# Designing a minibinder for ribosomal protein L25

The target is the 50S ribosomal protein L25 from Clostridium.

Target sequence: MKNLDIQKRKGACHHEAKKIRREGKVPGVFYGNNIKSFNFEVGELELNDCISNGGRNAIVNVSMEGENHKAIIKEIQRDPINRRVIHVDLEDIDNKKEVTANIPVKFVGRENLAKSGAVLQREKDTVKVRGAAESLPRSLEVDVSKARRREVIKVANLEVASELTVLDEAQTLLGSIKFEKKLAKGSNEI

Starting minibinder, which serves as the first template: GEEELFEKVLERFREKYPDMPDMENIANILRLKLDLYFSDGEEPSVEAMMRFLEDYAKRVYGQ

Structure prediction before any mutation:
Amino acid sequence: MKNLDIQKRKGACHHEAKKIRREGKVPGVFYGNNIKSFNFEVGELELNDCISNGGRNAIVNVSMEGENHKAIIKEIQRDPINRRVIHVDLEDIDNKKEVTANIPVKFVGRENLAKSGAVLQREKDTVKVRGAAESLPRSLEVDVSKARRREVIKVANLEVASELTVLDEAQTLLGSIKFEKKLAKGSNEI
Amino acid sequence: GEEELFEKVLERFREKYPDMPDMENIANILRLKLDLYFSDGEEPSVEAMMRFLEDYAKRVYGQ
Repeated sequence: MKNLDIQKRKGACHHEAKKIRREGKVPGVFYGNNIKSFNFEVGELELNDCISNGGRNAIVNVSMEGENHKAIIKEIQRDPINRRVIHVDLEDIDNKKEVTANIPVKFVGRENLAKSGAVLQREKDTVKVRGAAESLPRSLEVDVSKARRREVIKVANLEVASELTVLDEAQTLLGSIKFEKKLAKGSNEI
Repeated sequence: GEEELFEKVLERFREKYPDMPDMENIANILRLKLDLYFSDGEEPSVEAMMRFLEDYAKRVYGQ
């Protein structure tokens, strides 16, 4: 579970966002659920670590002044040229009975596919899921170690807890098993 | 400026959604978001901020 230590900013916009970024931090807005919303700043490296793990709608633990809040990354704005995050929106989901999040799909057992001359072609890396905040998983695992030729993995094939609702259509393709026609060719290229 | 945009967006939102619960929170969220944009020297459109508030209200209040 990824943690974000944030610092609440006093008053509205006392600092230029560029100054905050020069100090290695990213400004943002925290949308409170049980507490008032506020502007904050957070370490850029720490934030990037969370974003790389799940992107937009990823679930994070937010720590502020000794208190923890479960939150979702609701929006990420990036500089169009250098692609660095320039600000981020977090939404507090503590004790919410209904939250929609993008949950990463992790395909396990891919190394076994390679041994049989097959590869997984990923089509979609996340699945939109709705449920109580406490019930949302960090990821959904799919074991492809024994997948057969031409097998497709669809949203319908996911094992999801009964208290969760999958919002993506059941026929949505998550990945497919492809055979490399030139597997022997790849072995000869040294 | 920022205050003019804040008042314009909030006024339009109140007119469109007179029965919205917790307009104090809506105004607070709008202020925070505008502060963030203006700290970057950006001025968002009224339409962009309306869409932002409508999306927020839909998630939080089911409106």

Nothing here has been tested at the bench: all structures and binding effects are computed predictions.

1. What happens when the binder gets the swap Lys33→Gln? Binding is predicted to diminish sharply. In the template, Lys33 sits on the binder's second helix and forms a salt bridge with Asp89, on a strand of the target. Glutamine can donate hydrogen bonds but has no charge, and the mutant has no reliable placement on the target. The charge pairing probably matters, and the template keeps its lysine.

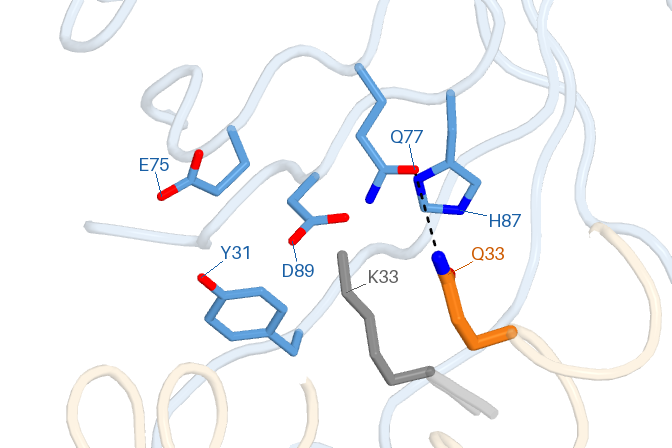
Lys33→Gln near the target's Tyr31, Glu75 and Asp89, with the old side chain gray, the new one orange and target residues blue. The close-ups each come from a single predicted structure, whose polar contacts are dashed; only those that persist from model to model count as bonds in the text.

2. How does the binder fare with Lys33→Val, Leu36→Arg and Arg59→Tyr together? The trio is predicted to diminish binding severely and is dropped. Besides the bridge to Asp89, it gives up Leu36, which lies against the target's Pro27, Gly28, Val29 and His87. It also removes Arg59 on the third helix, which pairs with the target's Glu91 despite resting against the like-charged Lys74. No dependable complex emerges, and the swaps cannot be judged separately.

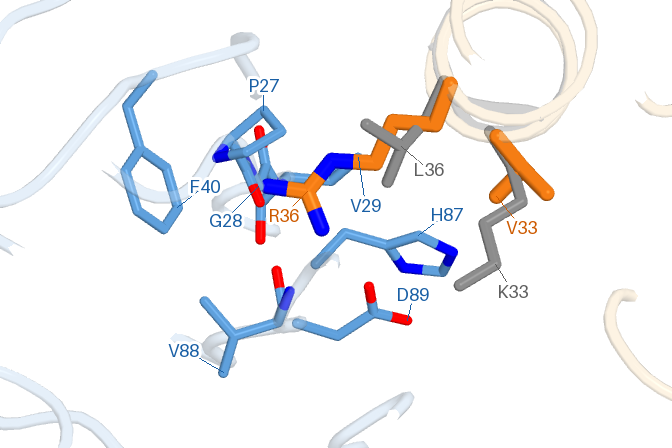
Leu36→Arg and Lys33→Val, overlaid on the template's pose near the target's Pro27, Val29, His87 and Asp89.

3. Can Lys33→Arg, which keeps the positive charge, stand in for lysine? This swap is also predicted to diminish binding greatly, so the template stands. Arginine could in principle pair with the target's Asp89, yet the mutant finds no convincing fit. Charge alone is evidently not enough. The site may suit lysine's compact tip better than arginine's broad, flat one.

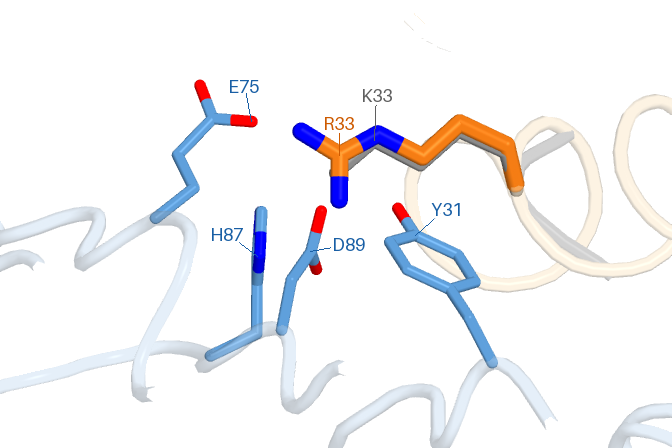
Lys33→Arg, overlaid on the template's pose near the target's Tyr31, Glu75, His87 and Asp89.

4. What do Lys33→Asn, Leu36→Thr and Asp40→Met do as a set? They are predicted to diminish binding steeply, and none is kept. All three lie along the second helix. Asparagine is short and neutral, threonine offers less nonpolar surface than leucine, and methionine cannot reproduce the salt bridge from Asp40 to Arg21 on a target helix. Any of these losses could explain why the mutant's position on the target is uncertain.

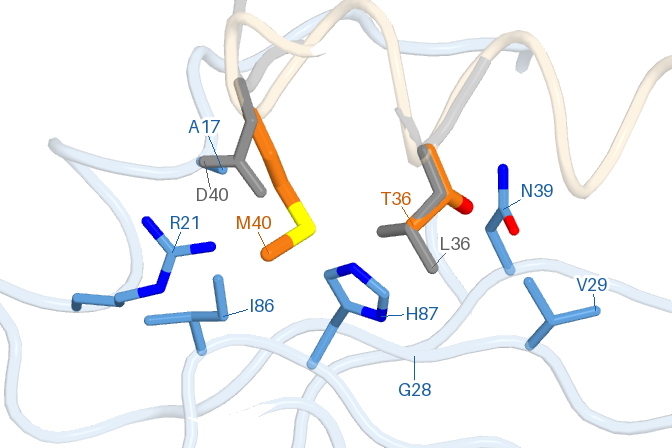
Leu36→Thr and Asp40→Met, overlaid on the template's pose near the target's Ala17, Arg21, Val29 and His87.

5. What about reversing a charge with Lys33→Glu? The swap is predicted to diminish binding drastically, and the template is unchanged. It puts an acid where lysine paired with the target's Asp89, with the target's Glu75 also nearby. No trustworthy complex is available to inspect, but repulsion would plausibly add to the cost of losing the salt bridge.

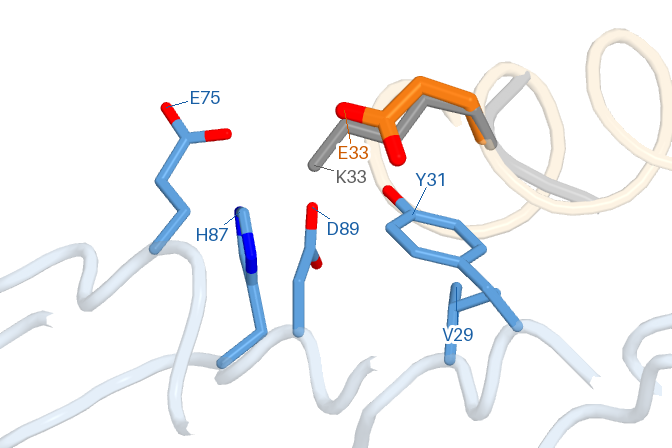
Lys33→Glu, overlaid on the template's pose near the target's Glu75, His87 and Asp89.

6. Where does pairing Lys33→Gly with Val60→Ile lead? Predicted binding is much diminished, and the pair is set aside without a credible docked structure. Glycine removes the side chain that reached the target's Asp89 and tends to loosen a helix. Val60, on the third helix, only grazes the target's Lys96 in the template. Given the earlier single swaps, the missing lysine is the likelier cause, though isoleucine is not tested alone.

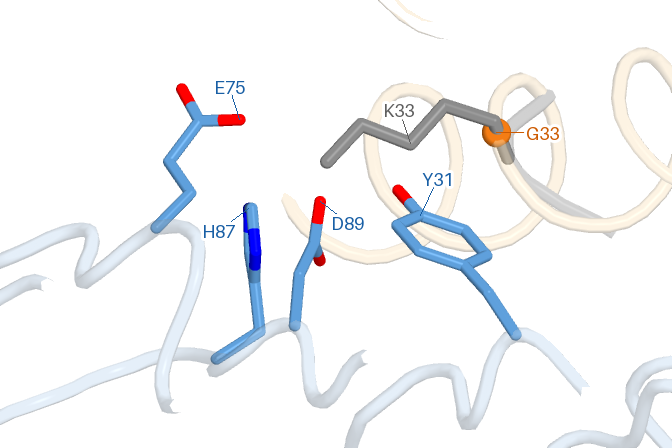
Lys33→Gly, overlaid on the template's pose near the target's Tyr31, Glu75 and Asp89.

7. How does the second helix take Asp35→Val, Leu36→His and Ser39→Leu? The combination is predicted to diminish binding heavily and goes no further. In the template, Asp35 rests on the target's Cys13, while Ser39 skims Cys13, His15, Glu16 and Ala17. Leucine may be too bulky for that spot, and histidine is a polar substitute for Leu36 against the target's Pro27 and Val29. With no settled pose for the mutant, both ideas remain guesses.

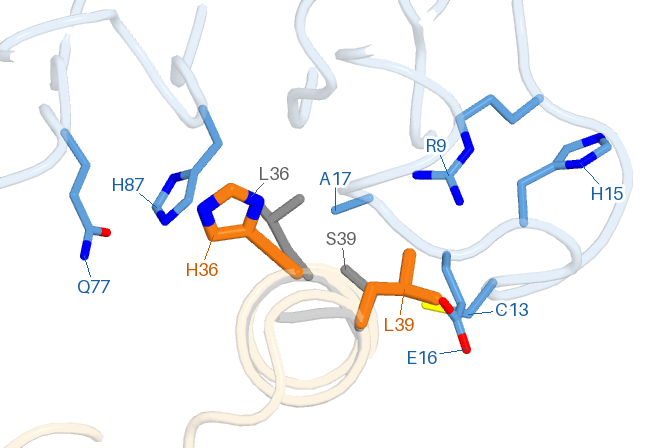
Leu36→His and Ser39→Leu, overlaid on the template's pose near the target's Cys13, His15, Glu16, Ala17 and His87.

8. What comes of Ile29→Trp, Tyr37→His and Asp40→Ile? Together they are predicted to diminish binding by a wide margin, so the template stays. Ile29 sits against the target's Tyr31, where a tryptophan would need much more room. Tyr37 has only a glancing contact with the target's Gln77, whereas replacing Asp40 forfeits the salt bridge to Arg21. Crowding or the lost charge could be responsible, but the mutant's placement is too doubtful to tell.

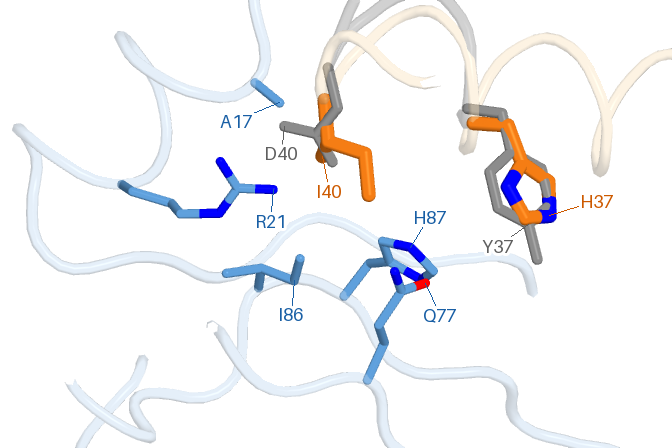
Asp40→Ile and Tyr37→His, overlaid on the template's pose near the target's Arg21, Gln77 and His87.

9. What does Asp40→Arg do by itself? This one swap is predicted to diminish binding sharply, and aspartate is retained. The binder's acid paired with the target's Arg21, and its replacement brings a longer, positive side chain to the same spot. The mutant has no clear docking position. The result suggests that this site favors a negative partner, which also fits the mutants carrying methionine or isoleucine here.

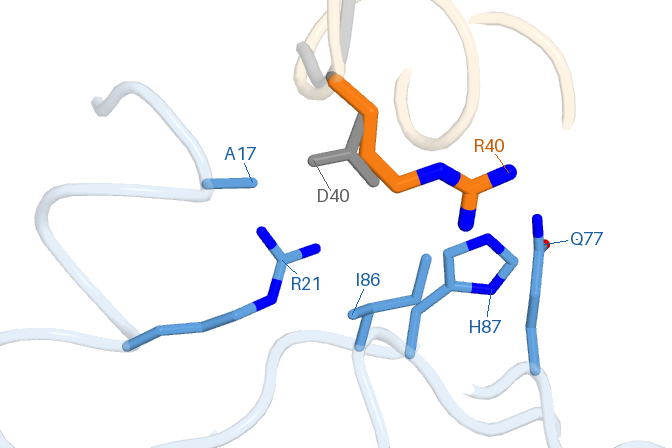
Asp40→Arg, overlaid on the template's pose near the target's Ala17, Arg21 and His87.

10. How do Ile29→Val and Leu36→Tyr work out? The pair is predicted to diminish binding greatly and is discarded. Valine trims a single carbon from the side chain that meets the target's Tyr31. Tyrosine is the bigger change, putting a large ring where leucine fits against the target's Pro27, Gly28, Val29 and His87. The ring may not fit, though no reliable complex is available to show it.

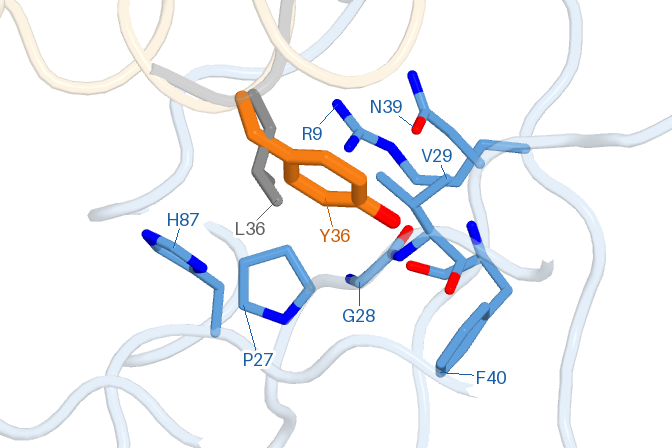
Leu36→Tyr, overlaid on the template's pose near the target's Pro27, Gly28, Val29 and His87.

11. And if Ile29→Val is paired with Asp35→Ile? This mutant is predicted to boost binding and becomes the template. Val29 still leans on the target's Tyr31, which points to tyrosine as the trouble in the previous mutant. Ile35 gives up aspartate's contact with the target's Cys13 and merely brushes Asn39, while the binder's Lys33 settles more closely against Asp89. These small shifts do not clearly explain the gain, and neither swap can claim it alone.

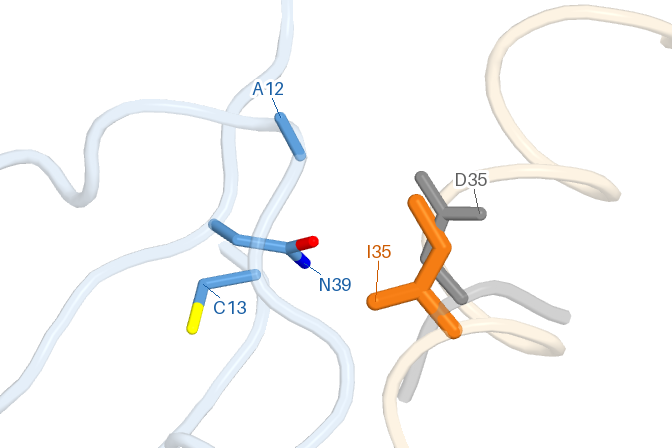
Asp35→Ile beside the target's Ala12, Cys13 and Asn39.

12. What follows from Leu32→Val, Ile35→Asp and Glu42→Gln? The set is predicted to boost binding further and is carried forward as the template. Like leucine, Val32 nestles against the target's Val29, Ser37 and Phe38, but it trades packing on Asn39 for a backbone hydrogen bond to that residue. The restored Asp35 now rests on the target's Ala12. In the binder's loop, Gln42 lightly meets the target's Gln77 and His87 as well as Ile86, which glutamate already grazed. Elsewhere, the binder's Ser39 gains backbone-to-backbone hydrogen bonds with His15 and Glu16, and its Asn28 meets the target's Lys36, although Lys33 loses its closer packing on Asp89. A smaller residue at 32 may let the helix seat more snugly, but the swaps share the credit.

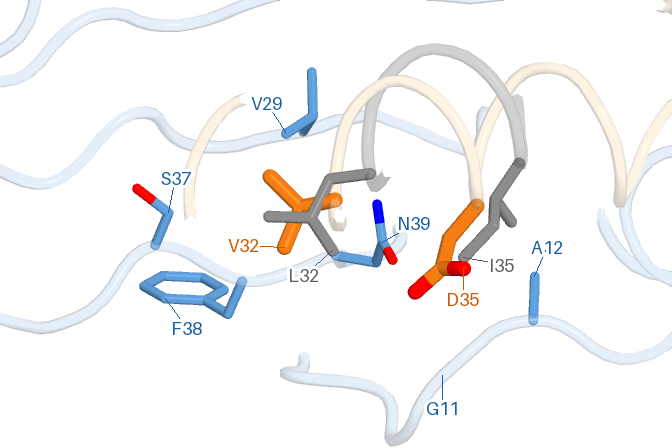
Leu32→Val and Ile35→Asp beside the target's Ala12, Val29, Ser37, Phe38 and Asn39.

13. What is the effect of Asn28→Tyr with Val32→Met? The two are predicted to diminish binding severely, and neither is adopted. Both enlarge side chains on the second helix, one facing the target's Lys36 and the other facing Val29, Ser37 and Phe38. Extra bulk could push the helix away and break the backbone hydrogen bond to the target's Asn39. That is an inference, since the mutant cannot be placed with any certainty.

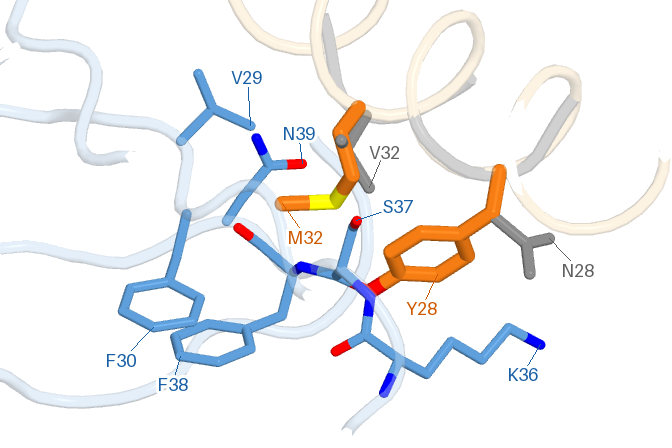
Val32→Met and Asn28→Tyr, overlaid on the template's pose near the target's Val29, Lys36, Ser37 and Phe38.

14. How does Asn28→Glu fare alone? It is predicted to diminish binding steeply, leaving the template as it is. Asparagine lies against the target's Lys36, so an acid here might be expected to form a salt bridge. Instead, the mutant has no convincing pose. The template's contacts do not explain this, and a nearby opposite charge is clearly no guarantee of a predicted gain.

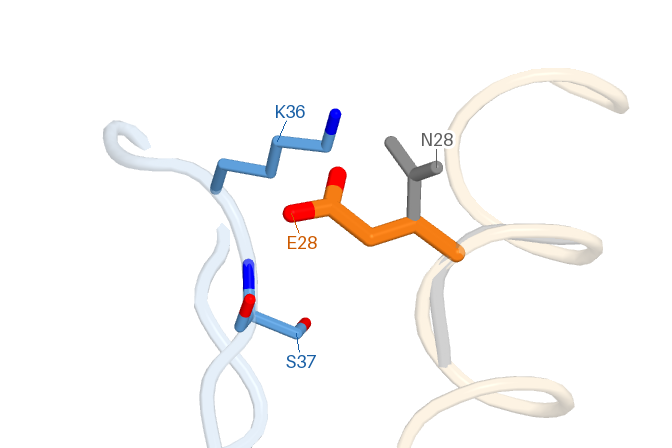
Asn28→Glu, overlaid on the template's pose near the target's Lys36 and Ser37.

15. What do Val32→Leu, Gln42→Lys and Val60→Glu bring? They are predicted to diminish binding, and the template stays. Leu32 keeps the packing on the target's Val29, Ser37 and Phe38 but loses the backbone hydrogen bond to Asn39. Lys42 skims only the target's Ile86, and the binder's Asn28 parts from Lys36. Where valine made only faint contacts, Glu60 forms a salt bridge with the target's Lys96 but also sits close to the like-charged Glu91. That repulsion may offset the bridge, though the swaps are not separated here.

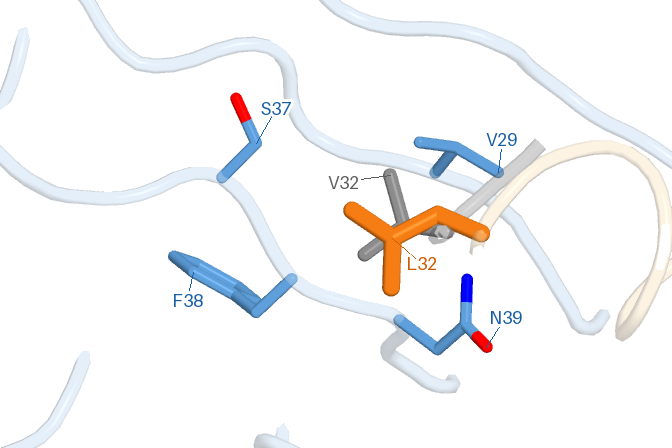
Val32→Leu beside the target's Val29, Ser37, Phe38 and Asn39.

16. What happens with just Val60→Asn? The swap is predicted to boost binding, and this mutant takes over as the template. Valine only brushed the target's Asn33, Glu91 and Lys96, whereas asparagine packs against the first and hydrogen bonds to the other two. Its neutral amide both donates and accepts hydrogen bonds, which likely suits a spot between an acid and a base. The binder's Tyr56 also gains packing on the target's Gly32 and a hydrogen bond to the backbone of Asn33, and the binder's Asn25 bonds to the backbone of Gly32. The contact from Asn28 to the target's Lys36 disappears, so it seems dispensable.

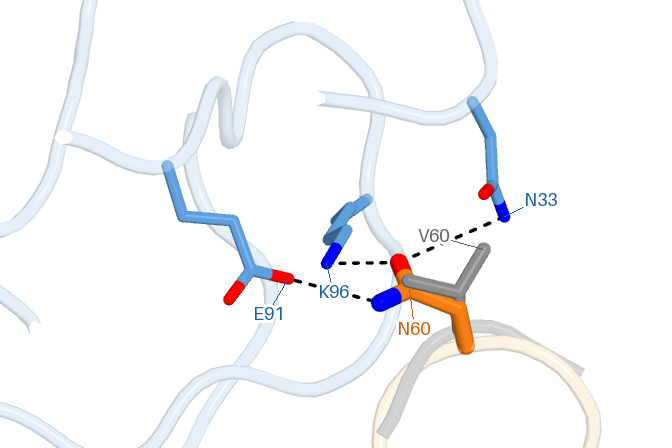
Val60→Asn beside the target's Asn33, Glu91 and Lys96.

17. How does the binder respond to Leu36→Lys? Binding is predicted to diminish, so leucine is kept. Lysine still lies against the target's Val29 and His87 and adds a hydrogen bond to Gln77, but it lets go of Pro27 and Gly28. The binder's Asp40 loses its packing on Ala17 and its hydrogen bond to His87, and Asn25 loses its bond to Gly32. New contacts from the binder's Val32 and Lys33 to Tyr31, and from Asn28 to the target's Lys36, apparently do not compensate. Leucine's branched, nonpolar end seems the better match for this patch.

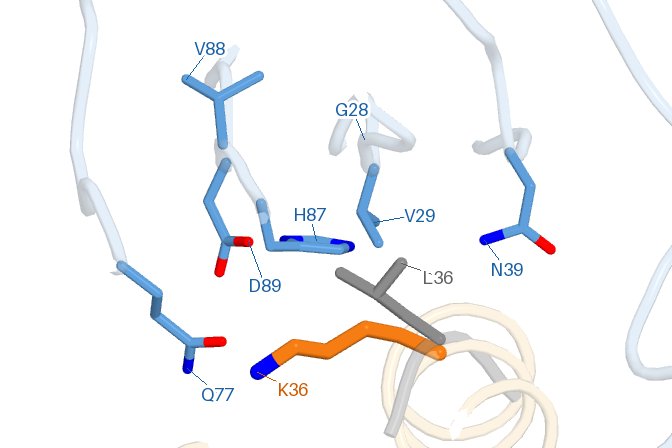
Leu36→Lys beside the target's Gly28, Val29, Gln77 and His87.

The best design overall is mutant 16, which differs from the start by Ile29→Val, Leu32→Val, Glu42→Gln and Val60→Asn. It is predicted to bind far better than the starting minibinder, and its modelled interface is well defined.

Final sequence: GEEELFEKVLERFREKYPDMPDMENIANVLRVKLDLYFSDGQEPSVEAMMRFLEDYAKRNYGQ

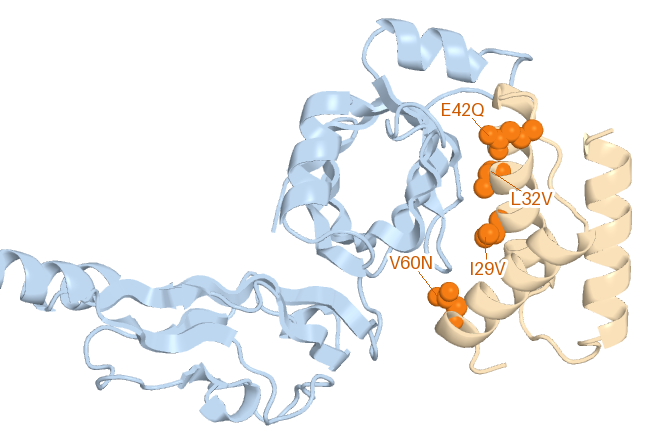
The whole final complex, with the target pale blue, the binder pale orange and the side chains that differ from the start as orange spheres.

So what does L25 want from a binder? The predictions favor a second helix anchored by two charged residues: Lys33 pairing with the target's Glu75 and Asp89, and Asp40 pairing with Arg21 and hydrogen bonding to His87. Between them, they favor Leu36 on the patch formed by the target's Pro27, Gly28, Val29 and His87. Compact side chains complete this face of the binder, with Val29 on Tyr31, Val32 beside Ser37 and Phe38, and Ser39 bonding through its backbone to His15, Glu16 and Ala17. These last three choices were never tested in isolation.

On the third helix, the final model has Phe52 and Tyr56 against the target's Tyr31 and Arg59 paired with Glu91. The predictions favor a neutral amide at position 60, where it can engage both Glu91 and Lys96. They argue against replacing the binder's Lys33, even with arginine, and against a positive charge at 36 or 40 or glutamate at 28. More tentatively, they also discourage added bulk at 29, 32, 36 and 39.